The site on bacterial large ribosomal subunit protein uL18 posed a mixed chemical problem: loops and strands placed aromatic rings beside acidic side chains and exposed backbone. A binder had to cover the rings without leaving their polar neighbours stripped of both water and partners.

Target sequence: MRSVKLKKEQYLRRRKRSKKPFPVSGEYRLCVYKSAKHIEAQIIDDFNQTTLVAASSKEKAFSKEKINKSELASLVGKSLSERAKAKKVKKVYFDRNGFRYHGRIKSFAEASRKGGLEF

Starting nanobody (VHH): QVQLQESGGGLVQAGGSLRLSCAASGTDISRYLMGWYRQAPGKERELVAGIASSGSLRYADSVKSRFTISRDNAKNTVYLQMNSLKPEDTAVYYCAAIRRYYGLKTYWGQGTQVTVSS

A model of the two together, with the target as the first chain:
Amino acid sequence: MRSVKLKKEQYLRRRKRSKKPFPVSGEYRLCVYKSAKHIEAQIIDDFNQTTLVAASSKEKAFSKEKINKSELASLVGKSLSERAKAKKVKKVYFDRNGFRYHGRIKSFAEASRKGGLEF
Amino acid sequence: QVQLQESGGGLVQAGGSLRLSCAASGTDISRYLMGWYRQAPGKERELVAGIASSGSLRYADSVKSRFTISRDNAKNTVYLQMNSLKPEDTAVYYCAAIRRYYGLKTYWGQGTQVTVSS
């Protein structure tokens, strides 16, 4: 009886571990935030609670373009990934900050991945 | 409830070694960022060494090559091997576990004193 119970508990624990809700990740977190007009992102060093790189659609480099918000999100993602590469940051934990993975968030994420970030 | 218990501190002569342990309970630390921090009198707490869930390692410049962080997932324990100790390494050493899922949260141990005499 004890042996059978232990094996079932071990099986259930293995099954839970194999359902990993979060991928294995390094020390950095890519956090994204959006508002009605803007999208902003940071790569945060969670050991020291400091921002390593940031990019925001509020930057002057983006204000001259007549583009839709998804295209703007892609430009912010590209810019963030370039800045991350300069800091030798590649693997991150993507924190959507509660936003769904679609629309502007998806555009940002895909551009960031294309620029070399892994998440 | 996550709990962290440090041990292994003490008094040691300069040039000596100590091994700190941080035993965790209440969670599986393999999913956490695990770090050793230290705080000397009159100074702010600083990161000494860290290990991410990926296995990536992080060291403060002041301890690089002298200190080694490691993790034993079977024992749910993180270690700090401290070699070639210097008087400036004197501090209270804290273990931290940083959860990045279900909201950011840092859990701290109570600390263990390390004193390096000249």

All structures and effects on binding were computed, not measured. Numbering is sequential along each chain rather than by an antibody scheme, and all substitutions were in the binder.

Initially, binder Leu33, Leu47 and Ile98 surrounded target Phe47, whose backbone hydrogen-bonded to framework Tyr37. In CDR2, Ser53 and Ser54 bonded to the backbone of target Ser25, while binder Arg58 formed salt bridges with target Glu27 and Asp45. In CDR3, Arg100 hydrogen-bonded to target Ser25, Gly26 and Tyr93.

## Variant 1

Leucine 33 to phenylalanine, serine 53 to asparagine, arginine 100 to lysine and tyrosine 102 to aspartate were predicted to be strongly deleterious. No reliable pose emerged. Lysine kept the charge but perhaps could not reproduce arginine's hydrogen bonds to target Ser25 and Gly26.

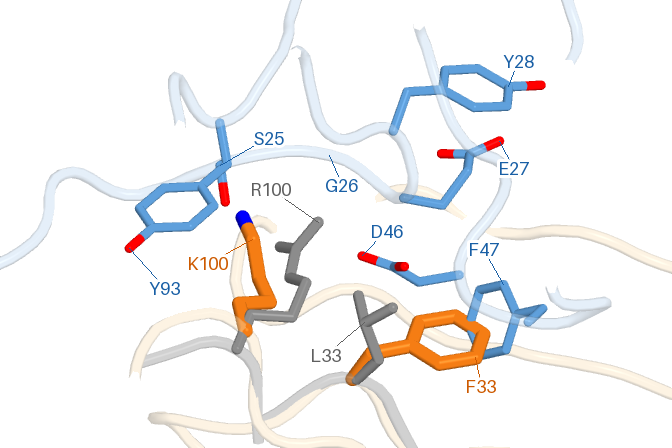
Arginine 100 to lysine and leucine 33 to phenylalanine on the incumbent's pose, with old side chains gray, new ones orange and target residues, including Phe47 and Tyr93, blue. Throughout, dashed lines are the polar contacts of just the one model drawn; the text follows the consensus of the predictions, so the two can differ.

## Variant 2

The calculation disfavored leucine 33 to histidine, glycine 35 to alanine, serine 56 to methionine and arginine 100 to glycine. The binder shifted, with His33 bonding to target Tyr93, Ala35 meeting target Phe47 and Met56 reaching target Glu27. These gains apparently did not offset losing Arg100's hydrogen bonds.

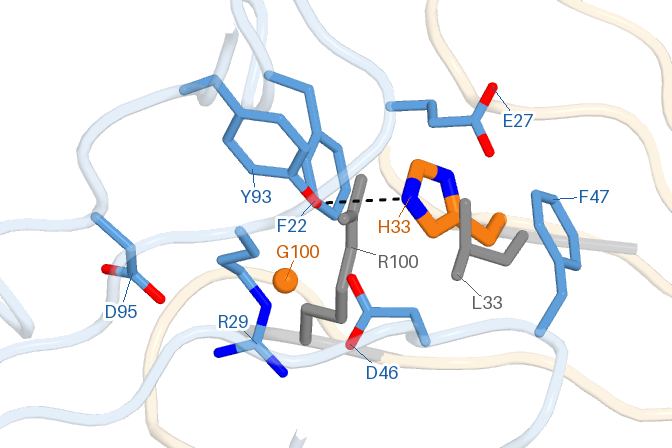
Arginine 100 to glycine and leucine 33 to histidine, with target Phe22, Phe47 and Tyr93.

## Variant 3

With leucine 33 to tyrosine, isoleucine 51 to leucine, serine 56 to alanine and leucine 104 to phenylalanine, predicted affinity was much lower. Tyr33 retained only target Phe47, while Phe104 reached target Ile44, Gln49 and Thr50. The larger rings may have driven the accompanying shift, in which Arg100 lost its bonds to target Gly26 and Tyr93.

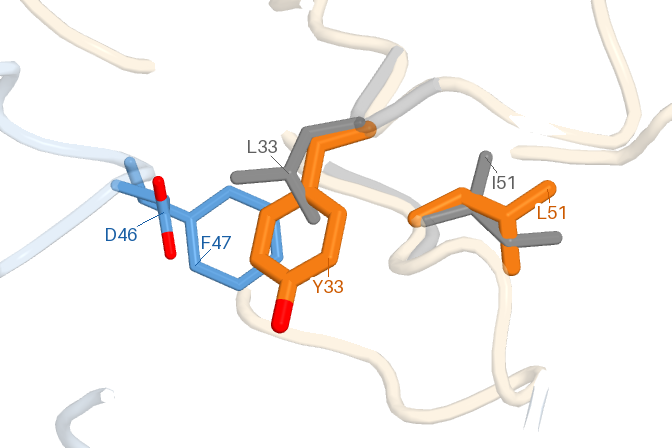
Leucine 33 to tyrosine and isoleucine 51 to leucine, with target Asp46 and Phe47.

## Variant 4

Alanine 52 to leucine, serine 53 to asparagine, arginine 100 to leucine and tyrosine 101 to isoleucine were predicted to weaken binding. Leu52 gained packing against target Glu27 and Phe47, but positions 53 and 100 lost their hydrogen bonds, plausibly a poor exchange beside exposed backbone.

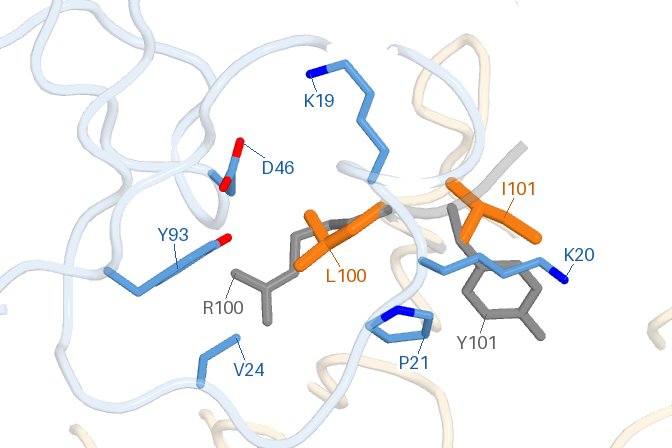
Arginine 100 to leucine and tyrosine 101 to isoleucine, with target Pro21 and Tyr93.

## Variant 5

Glycine 35 to isoleucine, serine 54 to asparagine, isoleucine 98 to lysine and arginine 100 to asparagine were strongly disfavored by the calculation. The binder could not be placed confidently. One possible cost was putting a charge where Ile98 had covered target Phe47.

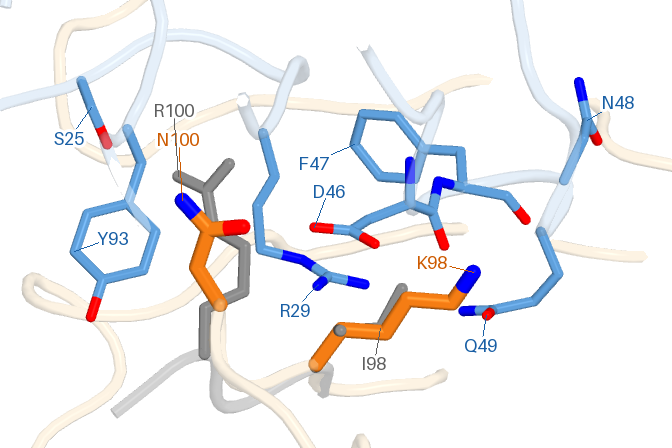
Arginine 100 to asparagine and isoleucine 98 to lysine on the incumbent's pose, with target Asp46, Phe47 and Tyr93.

## Variant 6

Predicted affinity fell sharply with leucine 33 to tyrosine, serine 56 to arginine, arginine 58 to aspartate and tyrosine 101 to leucine. The pose was uncertain, but Asp58 would probably repel target Glu27 and Asp45, arginine's former partners.

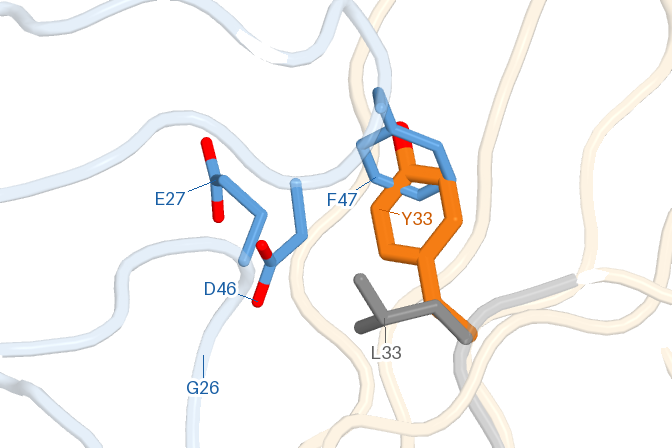
Leucine 33 to tyrosine on the incumbent's pose, with target Glu27, Asp46 and Phe47.

## Variant 7

Leucine 33 to phenylalanine, isoleucine 51 to glutamate, arginine 58 to glutamine and tyrosine 101 to tryptophan were predicted to weaken binding greatly. No dependable complex resulted. Neutral glutamine could not preserve Arg58's salt bridges, and Phe33 may have crowded target Phe47.

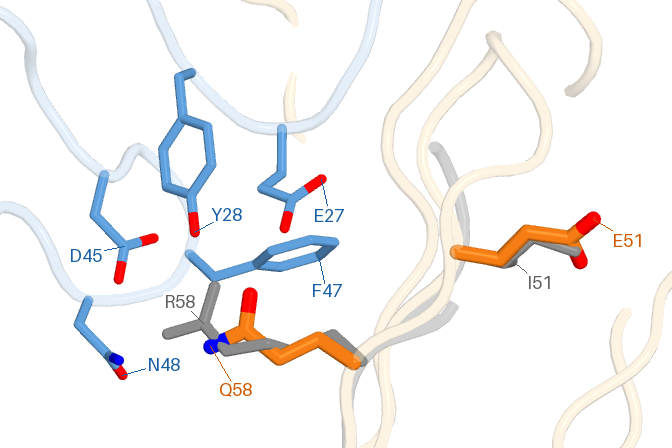
Arginine 58 to glutamine and isoleucine 51 to glutamate on the incumbent's pose, with target Glu27 and Asp45.

## Variant 8

Together, leucine 33 to threonine and leucine 104 to tyrosine were predicted to be deleterious. They made new hydrogen bonds to target Tyr93 and Gln49, respectively. However, the binder moved, losing Ile98's packing against target Phe47 and Arg100's bond to target Gly26, which perhaps mattered more.

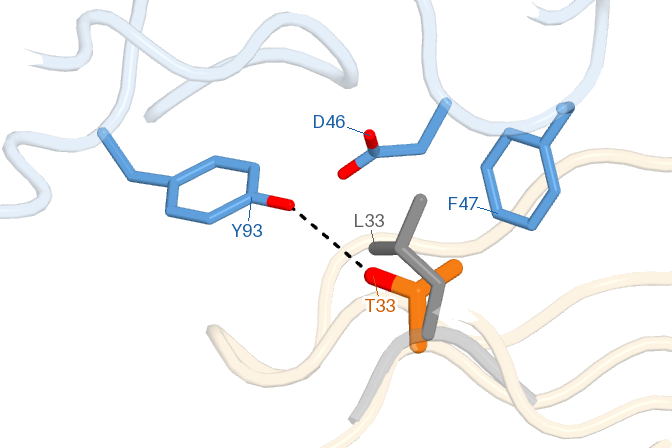
Leucine 33 to threonine, with target Asp46, Phe47 and Tyr93.

## Variant 9

Alanine 52 to histidine with arginine 100 to leucine was predicted to be neutral, leaving the starting design as the incumbent. Leu100 lost arginine's hydrogen bonds but lay against target Phe22, Asp46 and Tyr93. His52 packed against target Val24, Glu27 and Phe47, which, with new hydrogen bonds from binder Ser54 and Thr106, may have compensated.

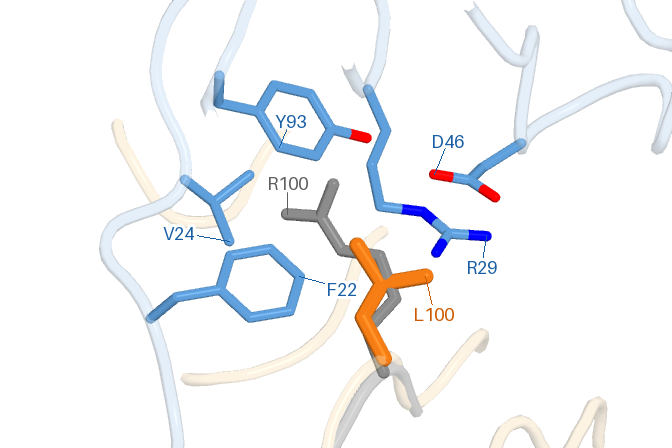
Arginine 100 to leucine, with target Phe22, Asp46 and Tyr93.

## Variant 10

The calculation heavily disfavored leucine 33 to phenylalanine, glycine 35 to serine, isoleucine 51 to glutamate and alanine 52 to proline. Without a credible pose, the cause remained open. Added bulk near target Phe47 or distortion of CDR2 could have contributed.

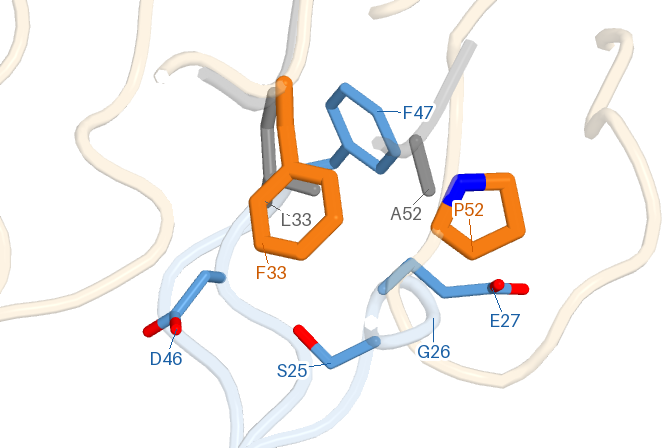
Leucine 33 to phenylalanine and alanine 52 to proline on the incumbent's pose, with target Glu27 and Phe47.

## Variant 11

Serine 30 to aspartate, alanine 52 to leucine, arginine 58 to lysine and tyrosine 102 to arginine were predicted to strengthen binding, and all entered the incumbent. Where alanine had only grazed the surface, Leu52 packed against target Glu27 and Phe47. Lys58 kept both salt bridges, and binder Tyr37 gained packing against target Phe47, although Leu33 lost target Glu27 and Asp46. Asp30 and Arg102 made no stable contact, so fuller enclosure of the target's ring was a plausible, unisolated cause.

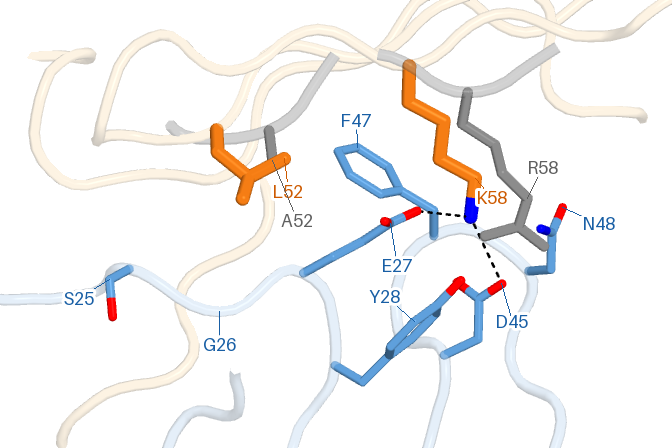
Arginine 58 to lysine and alanine 52 to leucine, with target Glu27, Asp45 and Phe47.

## Variant 12

Against the new incumbent, leucine 33 to tyrosine and tyrosine 101 to phenylalanine gave much lower predicted affinity. No pose was trustworthy. Since Tyr101 had only brushed target Tyr93, suspicion fell on the bulkier ring replacing Leu33 beside target Phe47.

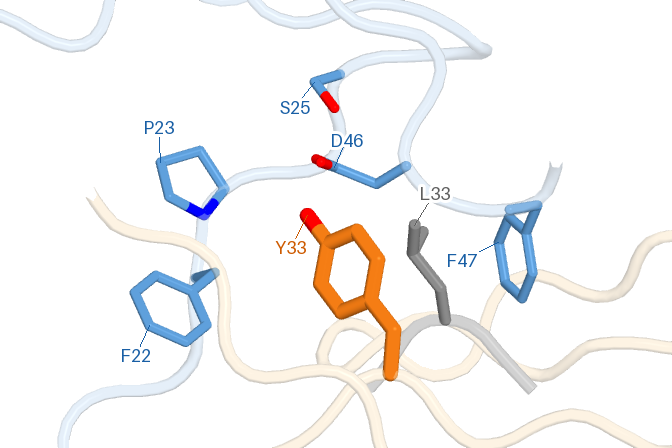
Leucine 33 to tyrosine, with target Asp46 and Phe47.

## Variant 13

Aspartate 30 to serine, glycine 35 to serine, serine 53 to alanine and tyrosine 101 to aspartate were predicted to be highly deleterious. The pose became uncertain. The replaced residues had touched the target lightly at most, so contacts did not explain the loss.

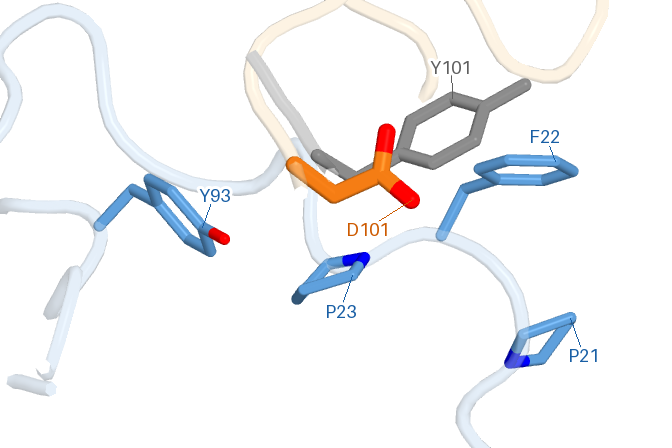
Tyrosine 101 to aspartate, with target Phe22 and Tyr93.

## Variant 14

Arginine 31 to glycine and leucine 104 to glutamate lowered predicted affinity steeply. Both original residues had made only glancing contacts, and no reliable pose remained. Glu104 might have been repelled by nearby target Asp46.

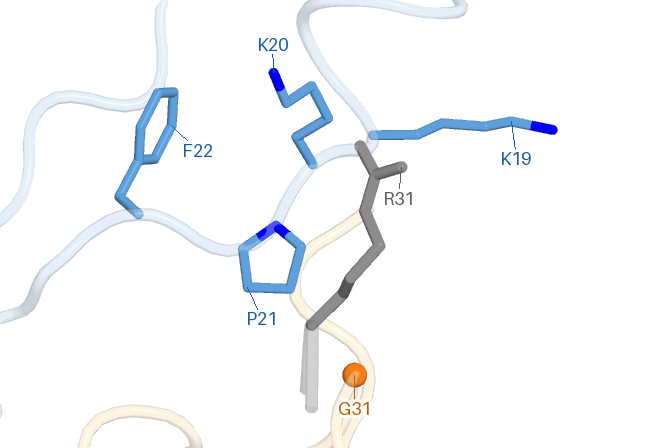
Arginine 31 to glycine, with target Pro21 and Phe22.

## Variant 15

Aspartate 28 to glycine, glycine 50 to lysine, serine 54 to tryptophan and isoleucine 98 to methionine were strongly disfavored by the calculation. Placement was unresolved. Gly50 and Ile98 had bordered target Phe47, where a long, charged lysine might not fit.

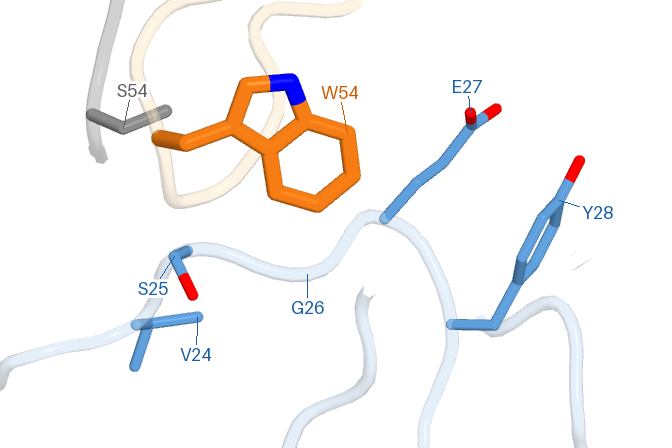
Serine 54 to tryptophan on the incumbent's pose, with target Val24 through Tyr28.

## Variant 16

Predicted affinity was far lower after aspartate 30 to glycine, glycine 35 to lysine, leucine 52 to valine and tyrosine 101 to arginine. No convincing complex formed. Lys35 may have forced bulk and charge against target Phe47, which glycine had scarcely touched.

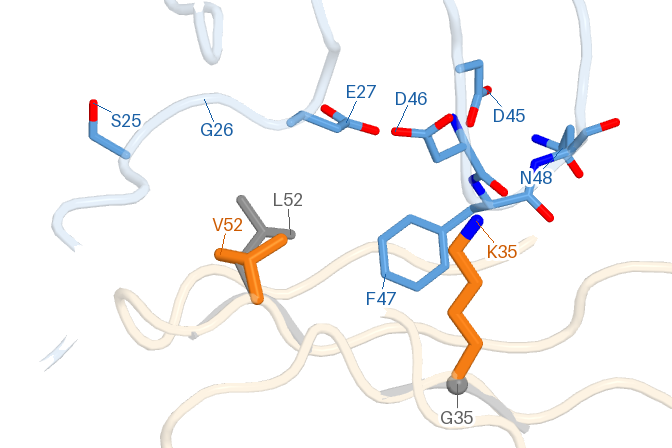
Leucine 52 to valine and glycine 35 to lysine on the incumbent's pose, with target Glu27 and Phe47.

## Variant 17

Glycine 50 to proline and arginine 100 to glutamate were predicted to weaken binding severely. The binder had no well-defined placement. Glutamate could not donate arginine's hydrogen bonds to the backbone of target Gly26 and Glu27, and proline may have strained CDR2.

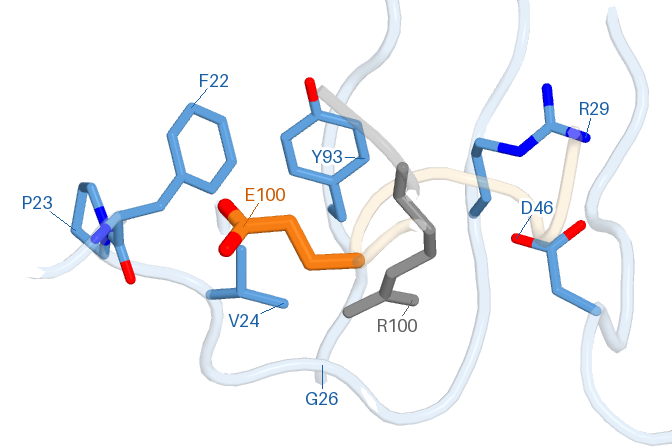
Arginine 100 to glutamate on the incumbent's pose, with target Gly26, Asp46 and Tyr93.

## Variant 18

The calculation favored serine 53 to proline with serine 54 to aspartate, and both were carried forward. Neither serine had retained a stable contact in the incumbent. Asp54 now rested against target Ser25, while Arg100 lost its bond to target Glu27. Pro53 made no steady contact here but may have stiffened CDR2.

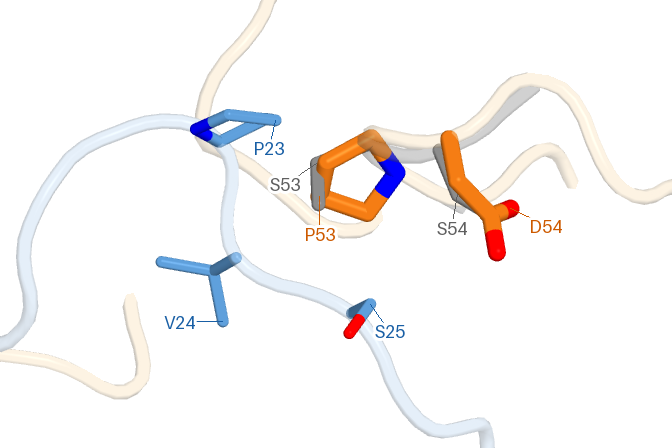
Serine 53 to proline and serine 54 to aspartate, with target Pro23, Val24 and Ser25.

## Variant 19

Aspartate 30 to serine, leucine 52 to valine, serine 56 to glycine and leucine 104 to alanine were predicted to be beneficial, and all were kept. Val52 exchanged target Phe47 for Gly26 while retaining Glu27. Ala104 met target Asp46 instead of Arg29, and the backbone of binder Gly103 gained a hydrogen bond to target Asp95. Smaller side chains perhaps let the loops settle closer, outweighing CDR1's lost contacts with target Phe22. Ser30 and Val52 had each appeared in disfavored variants, a reminder that a combined outcome did not judge every member.

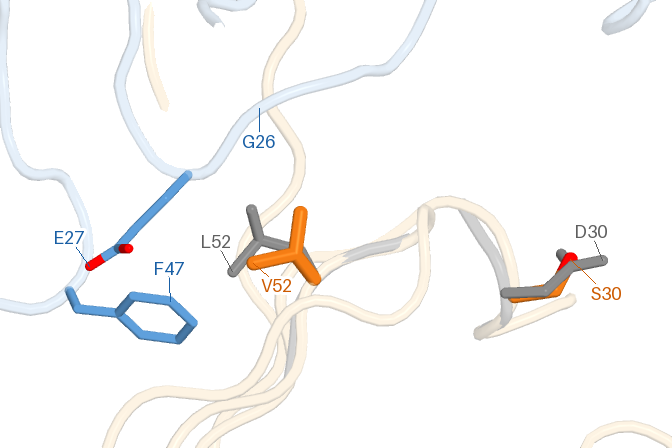
Leucine 52 to valine and aspartate 30 to serine, with target Gly26, Glu27 and Phe47.

## The resulting design

Variant 19, which built on variants 11 and 18, was the overall best, with a confidently modelled interface and much higher predicted affinity than the start.

Final sequence: QVQLQESGGGLVQAGGSLRLSCAASGTDISRYLMGWYRQAPGKERELVAGIVPDGGLKYADSVKSRFTISRDNAKNTVYLQMNSLKPEDTAVYYCAAIRRYRGAKTYWGQGTQVTVSS

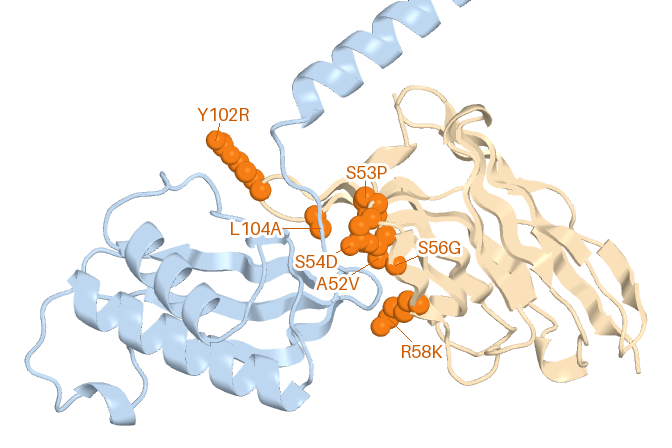
The final complex, with the target pale blue, the binder pale orange and side chains differing from the start as orange spheres.

The predictions favored enclosing target Phe47 with binder Tyr37 and the aliphatic Leu33, Leu47 and Ile98. Around that core, they favored a positive side chain at binder position 58 for target Glu27 and Asp45, and Arg100 for hydrogen bonds to target Gly26 and Tyr93, although Leu100 was tolerated alongside His52. In CDR2, the preferred set was Val52, Pro53 and Asp54, the last two finally packing against target Val24 and forming a salt bridge with target Lys91, respectively. Small residues suited binder positions 56 and 104.

Because substitutions always came in groups, the cautions remained inferences. The predictions disfavored variants that replaced binder Leu33, especially with phenylalanine or tyrosine, enlarged Gly35 or Gly50, removed the positive charge at 58, or put acidic side chains into CDR3.